Reshaping a nanobody's contacts with ClpS

The nanobody covers a patch of helices and an adjoining loop on bacterial ClpS, the adapter protein of the ATP-dependent Clp protease. The helices present hydrophobic side chains flanked by charged residues and a pair of histidines, while the loop offers aspartates and exposed backbone. All structures and effects on binding described here are computed, and none has been measured.

Target sequence: MAGGADFGDGGPDGGTAVVTRTKTITKRPNLYRVLLLNDDYTPMEFVIHVVESFFQKNREEATRIMLHVHHHGVGECGIYSYEVAETKVTQVMDFARKHQHPLQCVMEKK

Starting nanobody: QWQLVESGGGLVQAGGSLRLSCTASGFDFEYNPFGWYRQTAGNEREWVAFIFSSGSTTYADSVKGRFTISRDNAKNTVYLQMNSLKPEDTAVYYCATGEGPRIGRRRGTDYWGQGTPVTVSS

Here is the predicted structure of the unmutated complex.
């Protein structure tokens, strides 16, 4: 049983509550694409591993992303809120450098 | 100098099998990964299967369990064994490689074969 005091749930009356609650809050949050760039040194299988590990893609999806990067120079790994995208970029960049690969990961507003 | 030639396509009934071959001309066959792709009219090429120089493989979910990619380094040939074929497998099949196992294309381009058409009748 959730212990919260939120049992007041769905019974609001009052025009006042309705006015403050009929907001236009369906605005979409700002989203960011996280992208991988190609280079001449990072192994393909490392890129697959990165996509699987940091973007929760299965092997098929990660292979598709890797091949897209290979053929087109850039590939989208996921779309996230600003903070999550920034974390993903940082994690990937740190991991690549730890393994001595020049793989670049960037983010851009969707 | 670098050339890929596909063969083995044709007409087959649903449920049937075909084996495609891709013969590569080049001195670095064992170093290169290879992929099979397919294309229907008006669409971009779709990845089907990929084999690394290590022999490790990966497949698109639509063909997993039905298709097997393999390589024979002695013959400089990559195969795609296609079993339990369905009408939606109808396409022109291409093999391709980028020279070397790296995410970039070493000479600025991938190498593609001319394609071998496969038709699966219902």
């Amino acid at each position: 049983m959730a212990g919260g005091a939120d049992f007041g749930d769905g019974g609001p009356d009052g025009g006042t509550a309705v006015v403050t609650r009929t907001k236009t809050i369906t605005k979409r949050p700002n989203l960011y694409r996280v992208l991988l760039l190609n280079d001449d040194y990072t192994p393909m299988e490392f890129v697959i591993h990165v996509v699987e590990s940091f973007f929760q893609k299965n092997r098929e999806e990660a292979t598709r992303i890797m091949l897209h990067v290979h053929h087109h120079g850039v590939g989208e790994c996921g779309i996230y809120s600003y903070e999550v995208a920034e974390t993903k970029v940082t994690q990937v960049m740190d991991f690549a450098r730890k393994h001595q690969h020049p793989l670049q990961c960037v983010m851009e507003k969707k | 100098q670098w050339q890929l030639v596909e063969s083995g396509g044709g007409l087959v009934q649903a449920g049937g099998s075909l084996r495609l071959s891709c013969t590569a001309s080049g001195f670095d066959f064992e170093y290169n990964p290879f992929g099979w792709y397919r294309q229907t009219a008006g669409n971009e090429r779709e990845w089907v299967a990929f084999i690394f120089s290590s022999g490790s493989t990966t497949y698109a979910d639509s063909v997993k369990g039905r298709f097997t990619i393999s390589r024979d380094n002695a013959k400089n040939t990559v195969y795609l064994q296609m079993n339990s074929l369905k009408p939606e497998d109808t396409a022109v099949y291409y093999c391709a490689t980028g020279e070397g196992p790296r995410i970039g294309r070493r000479r600025g381009t991938d190498y593609w074969g001319q394609g071998t058409p496969v038709t699966v009748s219902s």

Residues are numbered sequentially along each chain, without an antibody numbering scheme. At the start, the binder's framework residue Trp47 lies across target Glu60, Thr63, Arg64 and Leu67. In its CDR2 loop, Phe50 and Phe52 meet target Met44, and Ser56, Thr57 and Thr58 gather around target Arg59. CDR3 reaches the target loop from Asn38 to Thr42, along with His70 and His71. Each mutant is made from, and compared with, the best nanobody so far, called the parent.

Gly98Leu, in CDR3, makes the modelled interaction stronger. Glycine has no side chain and only grazes target His70, whereas leucine rests against both His70 and Met44. It probably helps by filling space between them with nonpolar surface. The gain comes even though binder Pro33 and Phe50 lose their packing against Met44, and binder Tyr37 its hydrogen bond to target His71. This mutant becomes the parent.

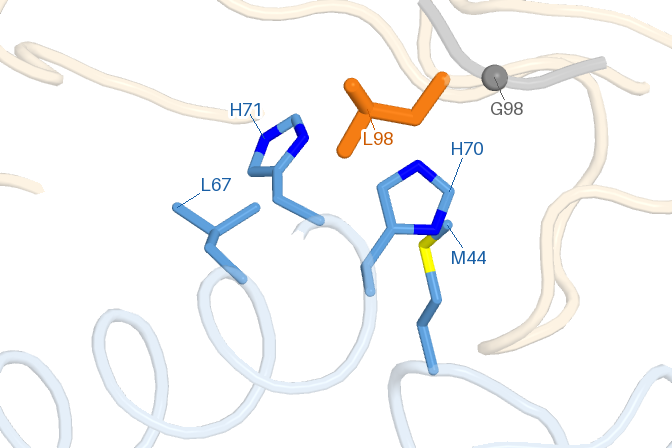
Gly98Leu beside target Met44, Leu67, His70 and His71, with the old side chain in gray, the new one in orange and target residues in blue. Each close-up shows one of several predicted models, with close polar atoms joined by dashes; a bond that most other predictions lack is treated as absent in the text.

For Pro101Leu, further along CDR3, the predicted effect is strongly negative. The backbone hydrogen bond with target Met44 survives, leucine adds packing on that residue, and the backbone of binder Arg106 gains a hydrogen bond to target Asp40. These contacts do not explain the loss. The parent keeps its proline.

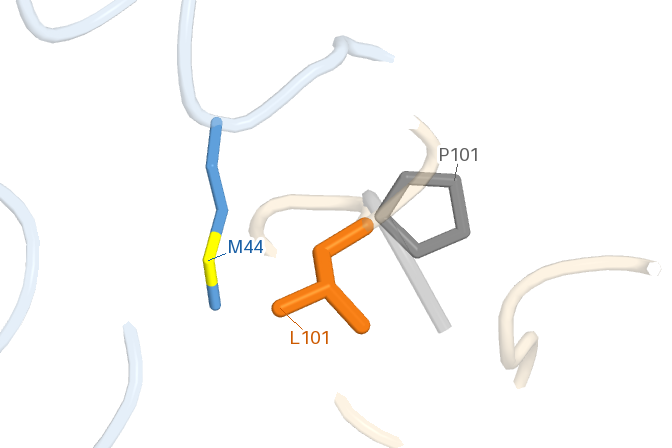
Pro101Leu next to target Met44.

With Thr58Asp, in CDR2, the modelled interaction gets much weaker. Threonine sits against target Arg59 and Thr63 and hydrogen-bonds to the latter. An aspartate might seem a natural partner for arginine, but the mutant cannot be placed reliably on the target and is dropped. A carboxylate may be too costly to strip of water in this spot.

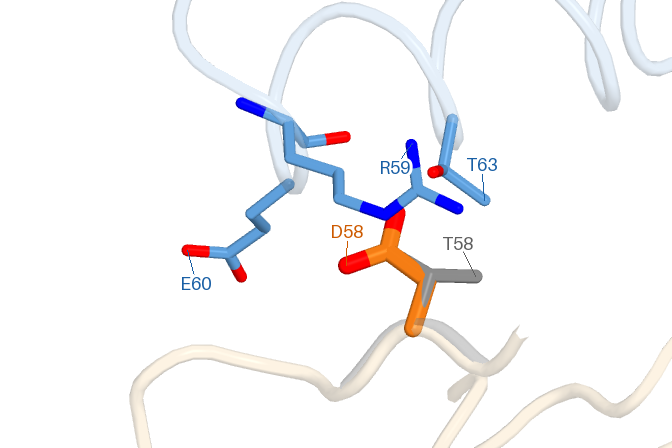
Thr58Asp laid onto the parent's pose, with target Arg59, Glu60 and Thr63.

Pro33Asp, in CDR1, has a positive predicted effect. Both residues merely brush target Met44, so the local contact explains little, but the whole binder shifts. Binder Ser56 gains a hydrogen bond to target Glu45, Leu98 reaches target His71, and Glu99 settles against Met44. Meanwhile, binder Pro101 loses its backbone bond with Met44, and Arg102 gives up packing on target Asp40 and a hydrogen bond to target Tyr41. The benefit may come from this reseating. Asp33 joins Leu98 in the parent.

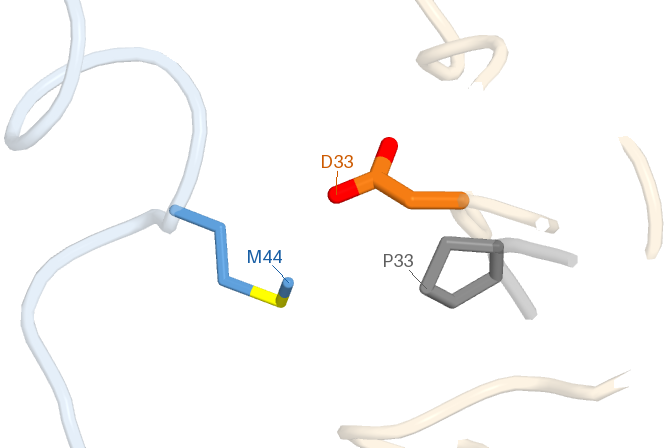
Pro33Asp near target Met44.

The modelled interaction becomes far weaker with Phe50Thr in CDR2. In the current parent the ring lies against target Met44, while the smaller threonine finds no lasting contact. The binder shifts again, recovering some earlier contacts but losing those of its Leu98 with target His71 and its Glu99 with Met44. The ring seems to help set how the nanobody sits, and it stays.

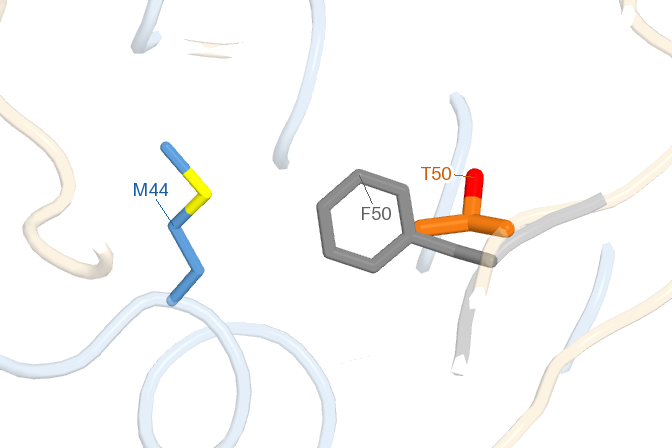
Phe50Thr with target Met44.

Arg105Ala/Arg107Gln/Asp110Pro changes CDR3, and the predicted effect is large and negative. In the parent, Arg105 leans on target Tyr41, Arg107 hydrogen-bonds to the target backbone at Asp39, Asp40 and Thr42, and Asp110 hydrogen-bonds to target His70. Alanine and glutamine make only glancing contacts, and proline trades the His70 bond for packing on target His71. Losing these polar anchors is a plausible cause, though no one mutation can be blamed. None is kept.

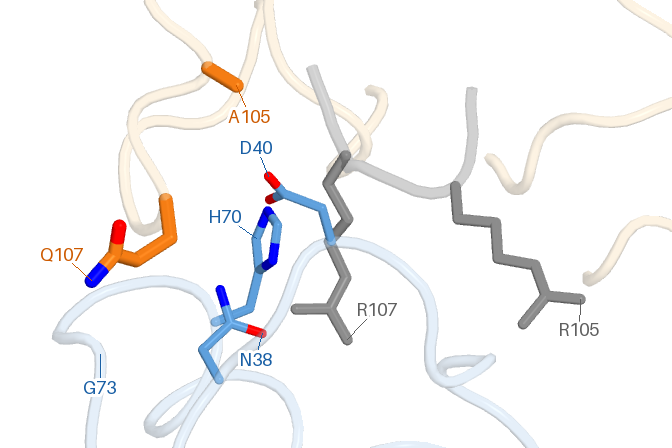
Arg107Gln and Arg105Ala, with the parent laid onto the mutant's pose, near target Asn38, Asp40, His70 and Gly73.

Thr58Asp, now made in the parent carrying Asp33, again leaves the modelled interaction much weaker. Threonine still engages target Arg59 and Thr63, and the aspartate mutant again has no dependable bound position. The binder's reseating has apparently made this site no more welcoming.

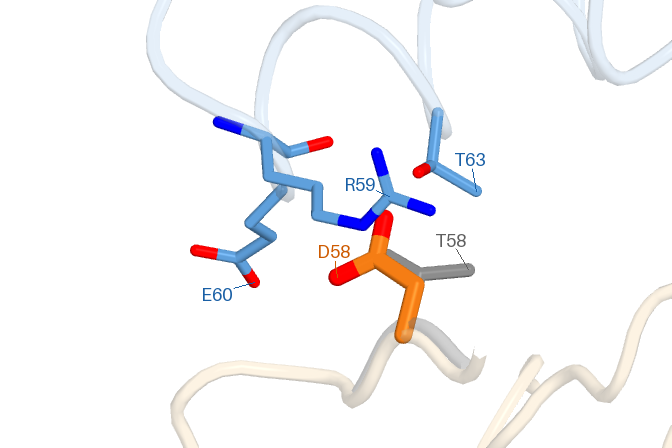
Thr58Asp overlaid on the parent's pose beside target Arg59, Glu60 and Thr63.

The predicted effect of Phe50Trp/Ser56Arg/Thr57Ser, all in CDR2, is strongly negative. The parent uses Phe50 to touch target Met44, Ser56 to hydrogen-bond to target Glu45, and the Thr57 backbone to hold target Arg59. The mutant's placement is too uncertain to read contacts from. A bulkier ring could crowd the interface, or the new arginine could be repelled by Arg59. The parent stands.

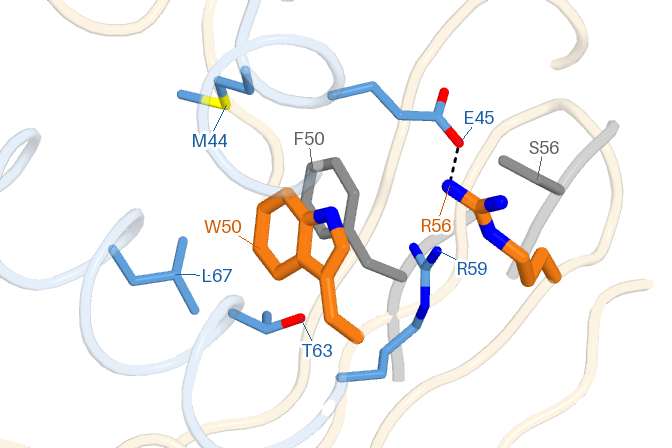
Ser56Arg and Phe50Trp among target Met44, Glu45, Arg59, Thr63 and Leu67.

Phe52Asp, also in CDR2, greatly weakens the modelled interaction. Phenylalanine covers target Glu45 and Ile48, and with aspartate no convincing complex emerges. The likely trouble is twofold: the isoleucine loses a hydrophobic partner, and a negative charge arrives beside the glutamate. Phe52 is retained.

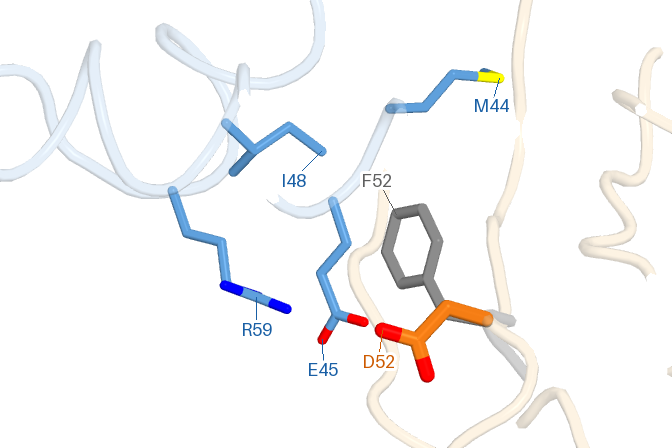
Phe52Asp laid onto the parent's pose, with target Met44, Glu45, Ile48 and Arg59.

With Glu99Lys/Pro101Leu/Ile103His in CDR3, the modelled interaction gets stronger. Where glutamate lay against target Met44, lysine hydrogen-bonds to the backbone of target Asp39 and Thr42 and lies along target His70. Binder positions 101 and 103 have no persistent contact before or after. Elsewhere, binder Asp33 closes onto Met44, and binder Arg107 forms a salt bridge with target Asp40.

A positive charge should suit this acidic loop, but the lysine is not tested alone, so the credit belongs to the set. That set includes Pro101Leu, which was strongly unfavorable by itself in an earlier parent. All three mutations pass into the new parent.

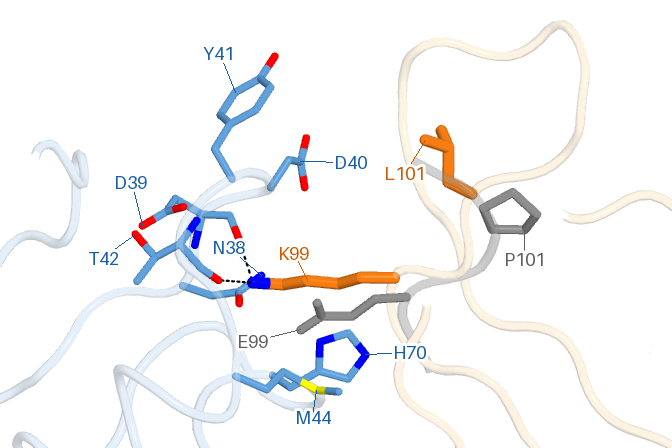
Glu99Lys and Pro101Leu by the target loop from Asn38 to Thr42, with target Met44 and His70.

Ser54Gly/Thr58Ile/Leu98Ile has a strongly negative predicted effect. It removes the CDR2 hydroxyls that bond to target Glu45 and Thr63, and reshapes the CDR3 side chain that spans target Met44, His70 and His71. With no trustworthy pose for the mutant, these possible causes cannot be separated, and it is set aside.

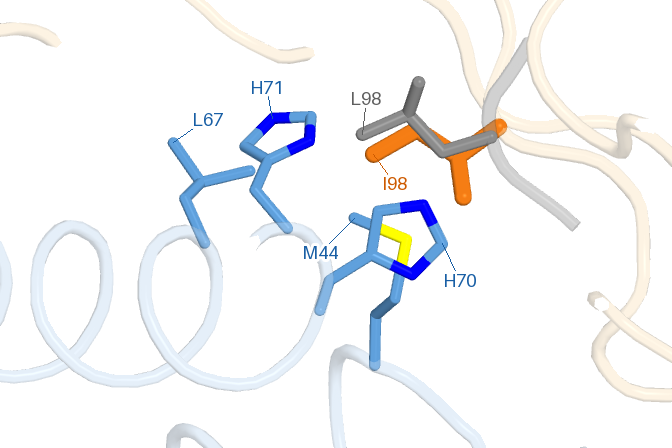
Leu98Ile with target Met44, Leu67, His70 and His71.

For Thr58Asp/Lys99His/His103Leu, the modelled interaction is far weaker, and the binder finds no well-defined position. Binder His103 has no stable contact to lose, but the other mutations replace the threonine bonded to target Thr63 and the lysine that reaches the target loop. Since Thr58Asp is already very unfavorable alone, the result says little about its companions. The parent is unchanged.

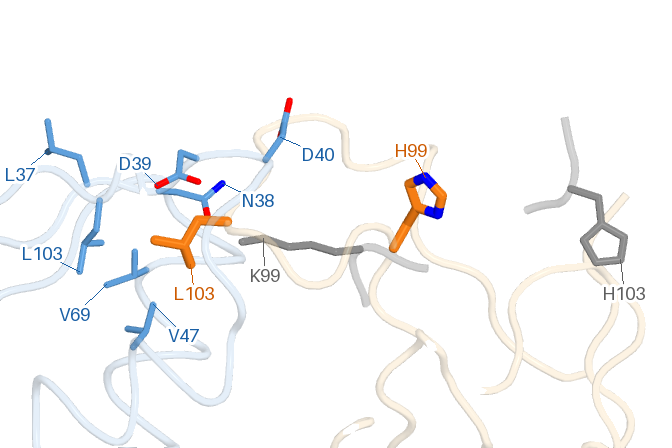
Binder His103Leu and Lys99His laid onto the parent's pose, with target residues including Asn38, Asp39, Asp40, Val47 and Val69.

Phe50His/Thr57Ile/Thr58Val, in CDR2, gives a negative predicted effect. Histidine does not keep the phenylalanine's contacts with target Met44 and Leu67, and binder position 57 loses its backbone hydrogen bond to target Arg59. Valine, close to threonine in shape, still fits against target Arg59 and Thr63 but has no hydroxyl to bond with. The salt bridge from binder Arg107 to target Asp40 also disappears. Any of these losses may contribute, and the mutant is not adopted.

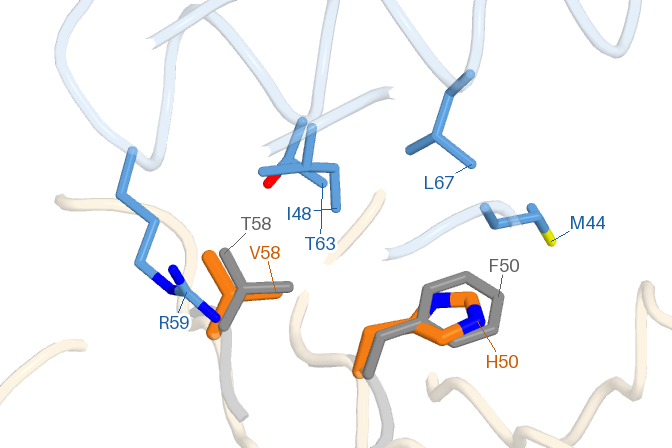
Thr58Val and Phe50His with target Met44, Ile48, Arg59, Thr63 and Leu67.

The modelled interaction gets much weaker with Phe50Tyr/Lys99Tyr/Asp110Ser. Each new side chain only skims the target: Tyr50 at Met44, Tyr99 at His70, and Ser110 at His70 and His71. The hydrogen bonds of binder Lys99 and Asp110 are gone, and a shift in pose separates binder Trp47 from target Glu60 and binder Arg107 from target Asp40. New CDR3 contacts with target Asp40 and Val74 apparently fail to compensate, so the parent remains.

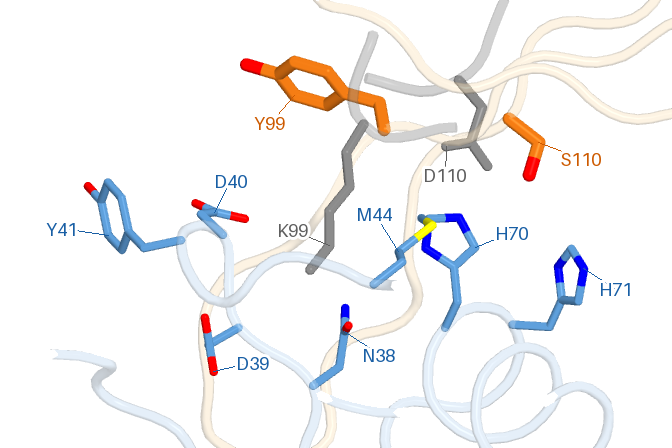
Lys99Tyr and Asp110Ser near target Asn38 to Tyr41, Met44, His70 and His71.

In the CDR2 mutant Phe52Arg/Ser56Asp/Thr58Ser, the predicted effect is heavily negative, with no reliable bound arrangement. Arginine replaces a ring that covers target Met44, Glu45 and Ile48, and aspartate replaces a serine bonded to target Glu45 and Arg59. Serine at binder position 58 keeps a hydroxyl but lacks threonine's methyl group. Misplaced charge and lost packing are both plausible causes, and none of the three goes forward.

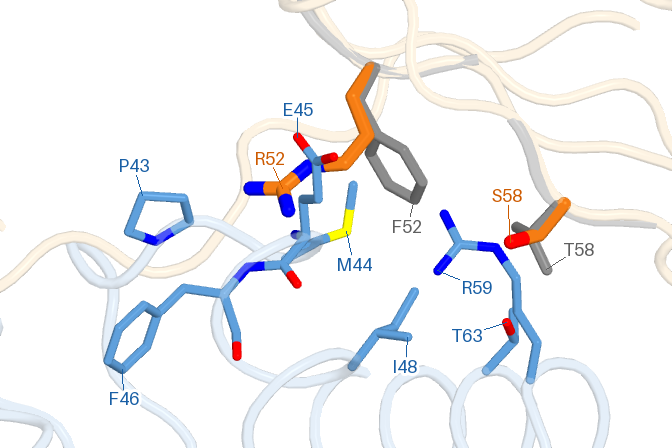
Phe52Arg and Thr58Ser laid onto the parent's pose, with target residues including Met44, Glu45, Ile48, Arg59 and Thr63.

Ser54Glu, in CDR2, makes the modelled interaction far weaker. Serine hydrogen-bonds to target Glu45, whereas glutamate brings a like charge up to it and is probably repelled. The disturbance extends to CDR3, where Lys99 loses its bond to target Thr42 and Arg107 its salt bridge with target Asp40. The serine stays.

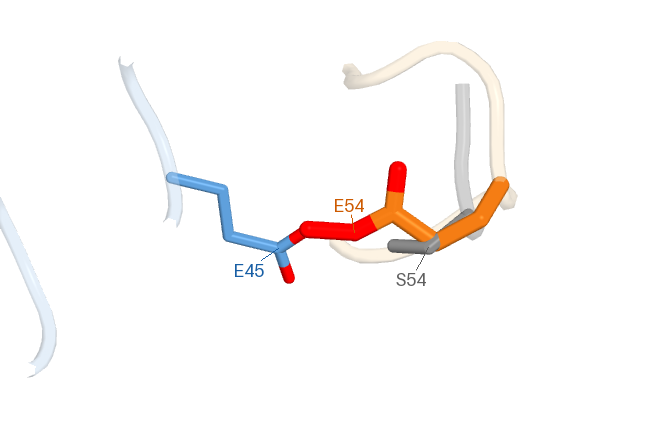
Ser54Glu beside target Glu45.

For Thr58Ile alone, the predicted effect is strongly negative. Isoleucine still touches target Arg59 but loses both the packing and the hydrogen bond at target Thr63, and binder Phe52, Lys99 and Arg107 also shed contacts. Together with the aspartate, valine and serine mutants, this suggests a site suited to threonine's combination of compact branching and a hydroxyl, although valine and serine appear only alongside other mutations. Thr58 is kept.

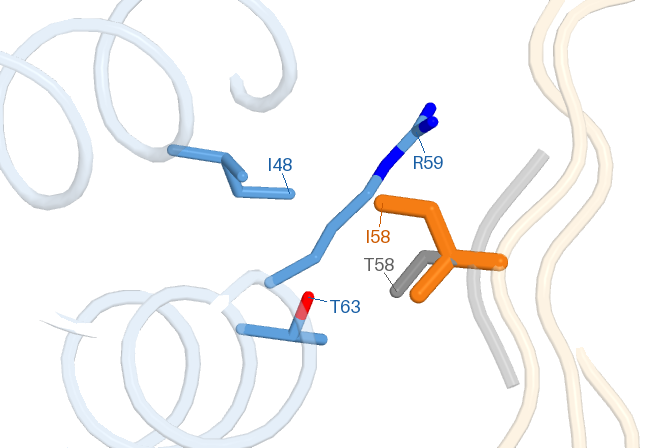
Thr58Ile with target Ile48, Arg59 and Thr63.

The best design overall is Pro33Asp/Gly98Leu/Glu99Lys/Pro101Leu/Ile103His. Its modelled interaction is much stronger than that of the starting nanobody, and its interface is predicted with confidence.

Final nanobody: QWQLVESGGGLVQAGGSLRLSCTASGFDFEYNDFGWYRQTAGNEREWVAFIFSSGSTTYADSVKGRFTISRDNAKNTVYLQMNSLKPEDTAVYYCATLKGLRHGRRRGTDYWGQGTPVTVSS

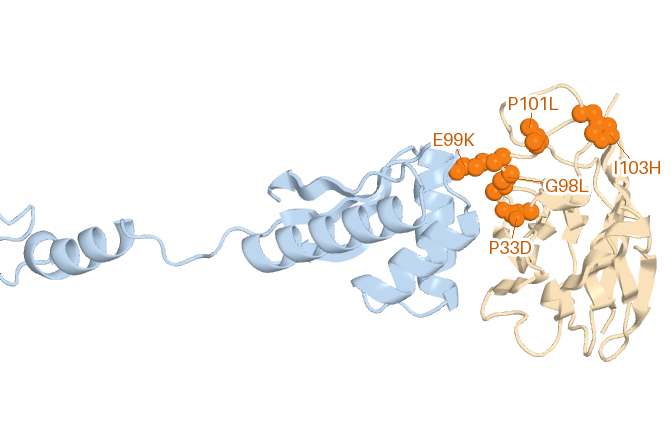
The whole final complex, with ClpS in pale blue, the nanobody in pale orange and the side chains that differ from the start as orange spheres.

Against ClpS, the predictions favor hydrophobic cover for target Met44 and its surroundings: phenylalanines at binder positions 50 and 52, and a leucine at 98 that also reaches the target histidines. Binder Trp47, never mutated here, extends that cover across target Thr63 and Leu67. Alongside, the models prefer small, neutral hydrogen-bonding residues in CDR2, with Ser54 and Ser56 facing target Glu45 and Thr58 facing target Thr63. In CDR3, the favored design presents Lys99 and Arg107 to the target's acidic loop and Asp110 to target His70, though the evidence for these comes from combined mutations. Binder Asp33 is favored too, perhaps for how it seats the nanobody.

The predictions argue against acidic side chains at binder positions 52, 54 and 58, against replacing Thr58 or either CDR2 phenylalanine, and against stripping CDR3 of the charged side chains that hold the target loop and His70.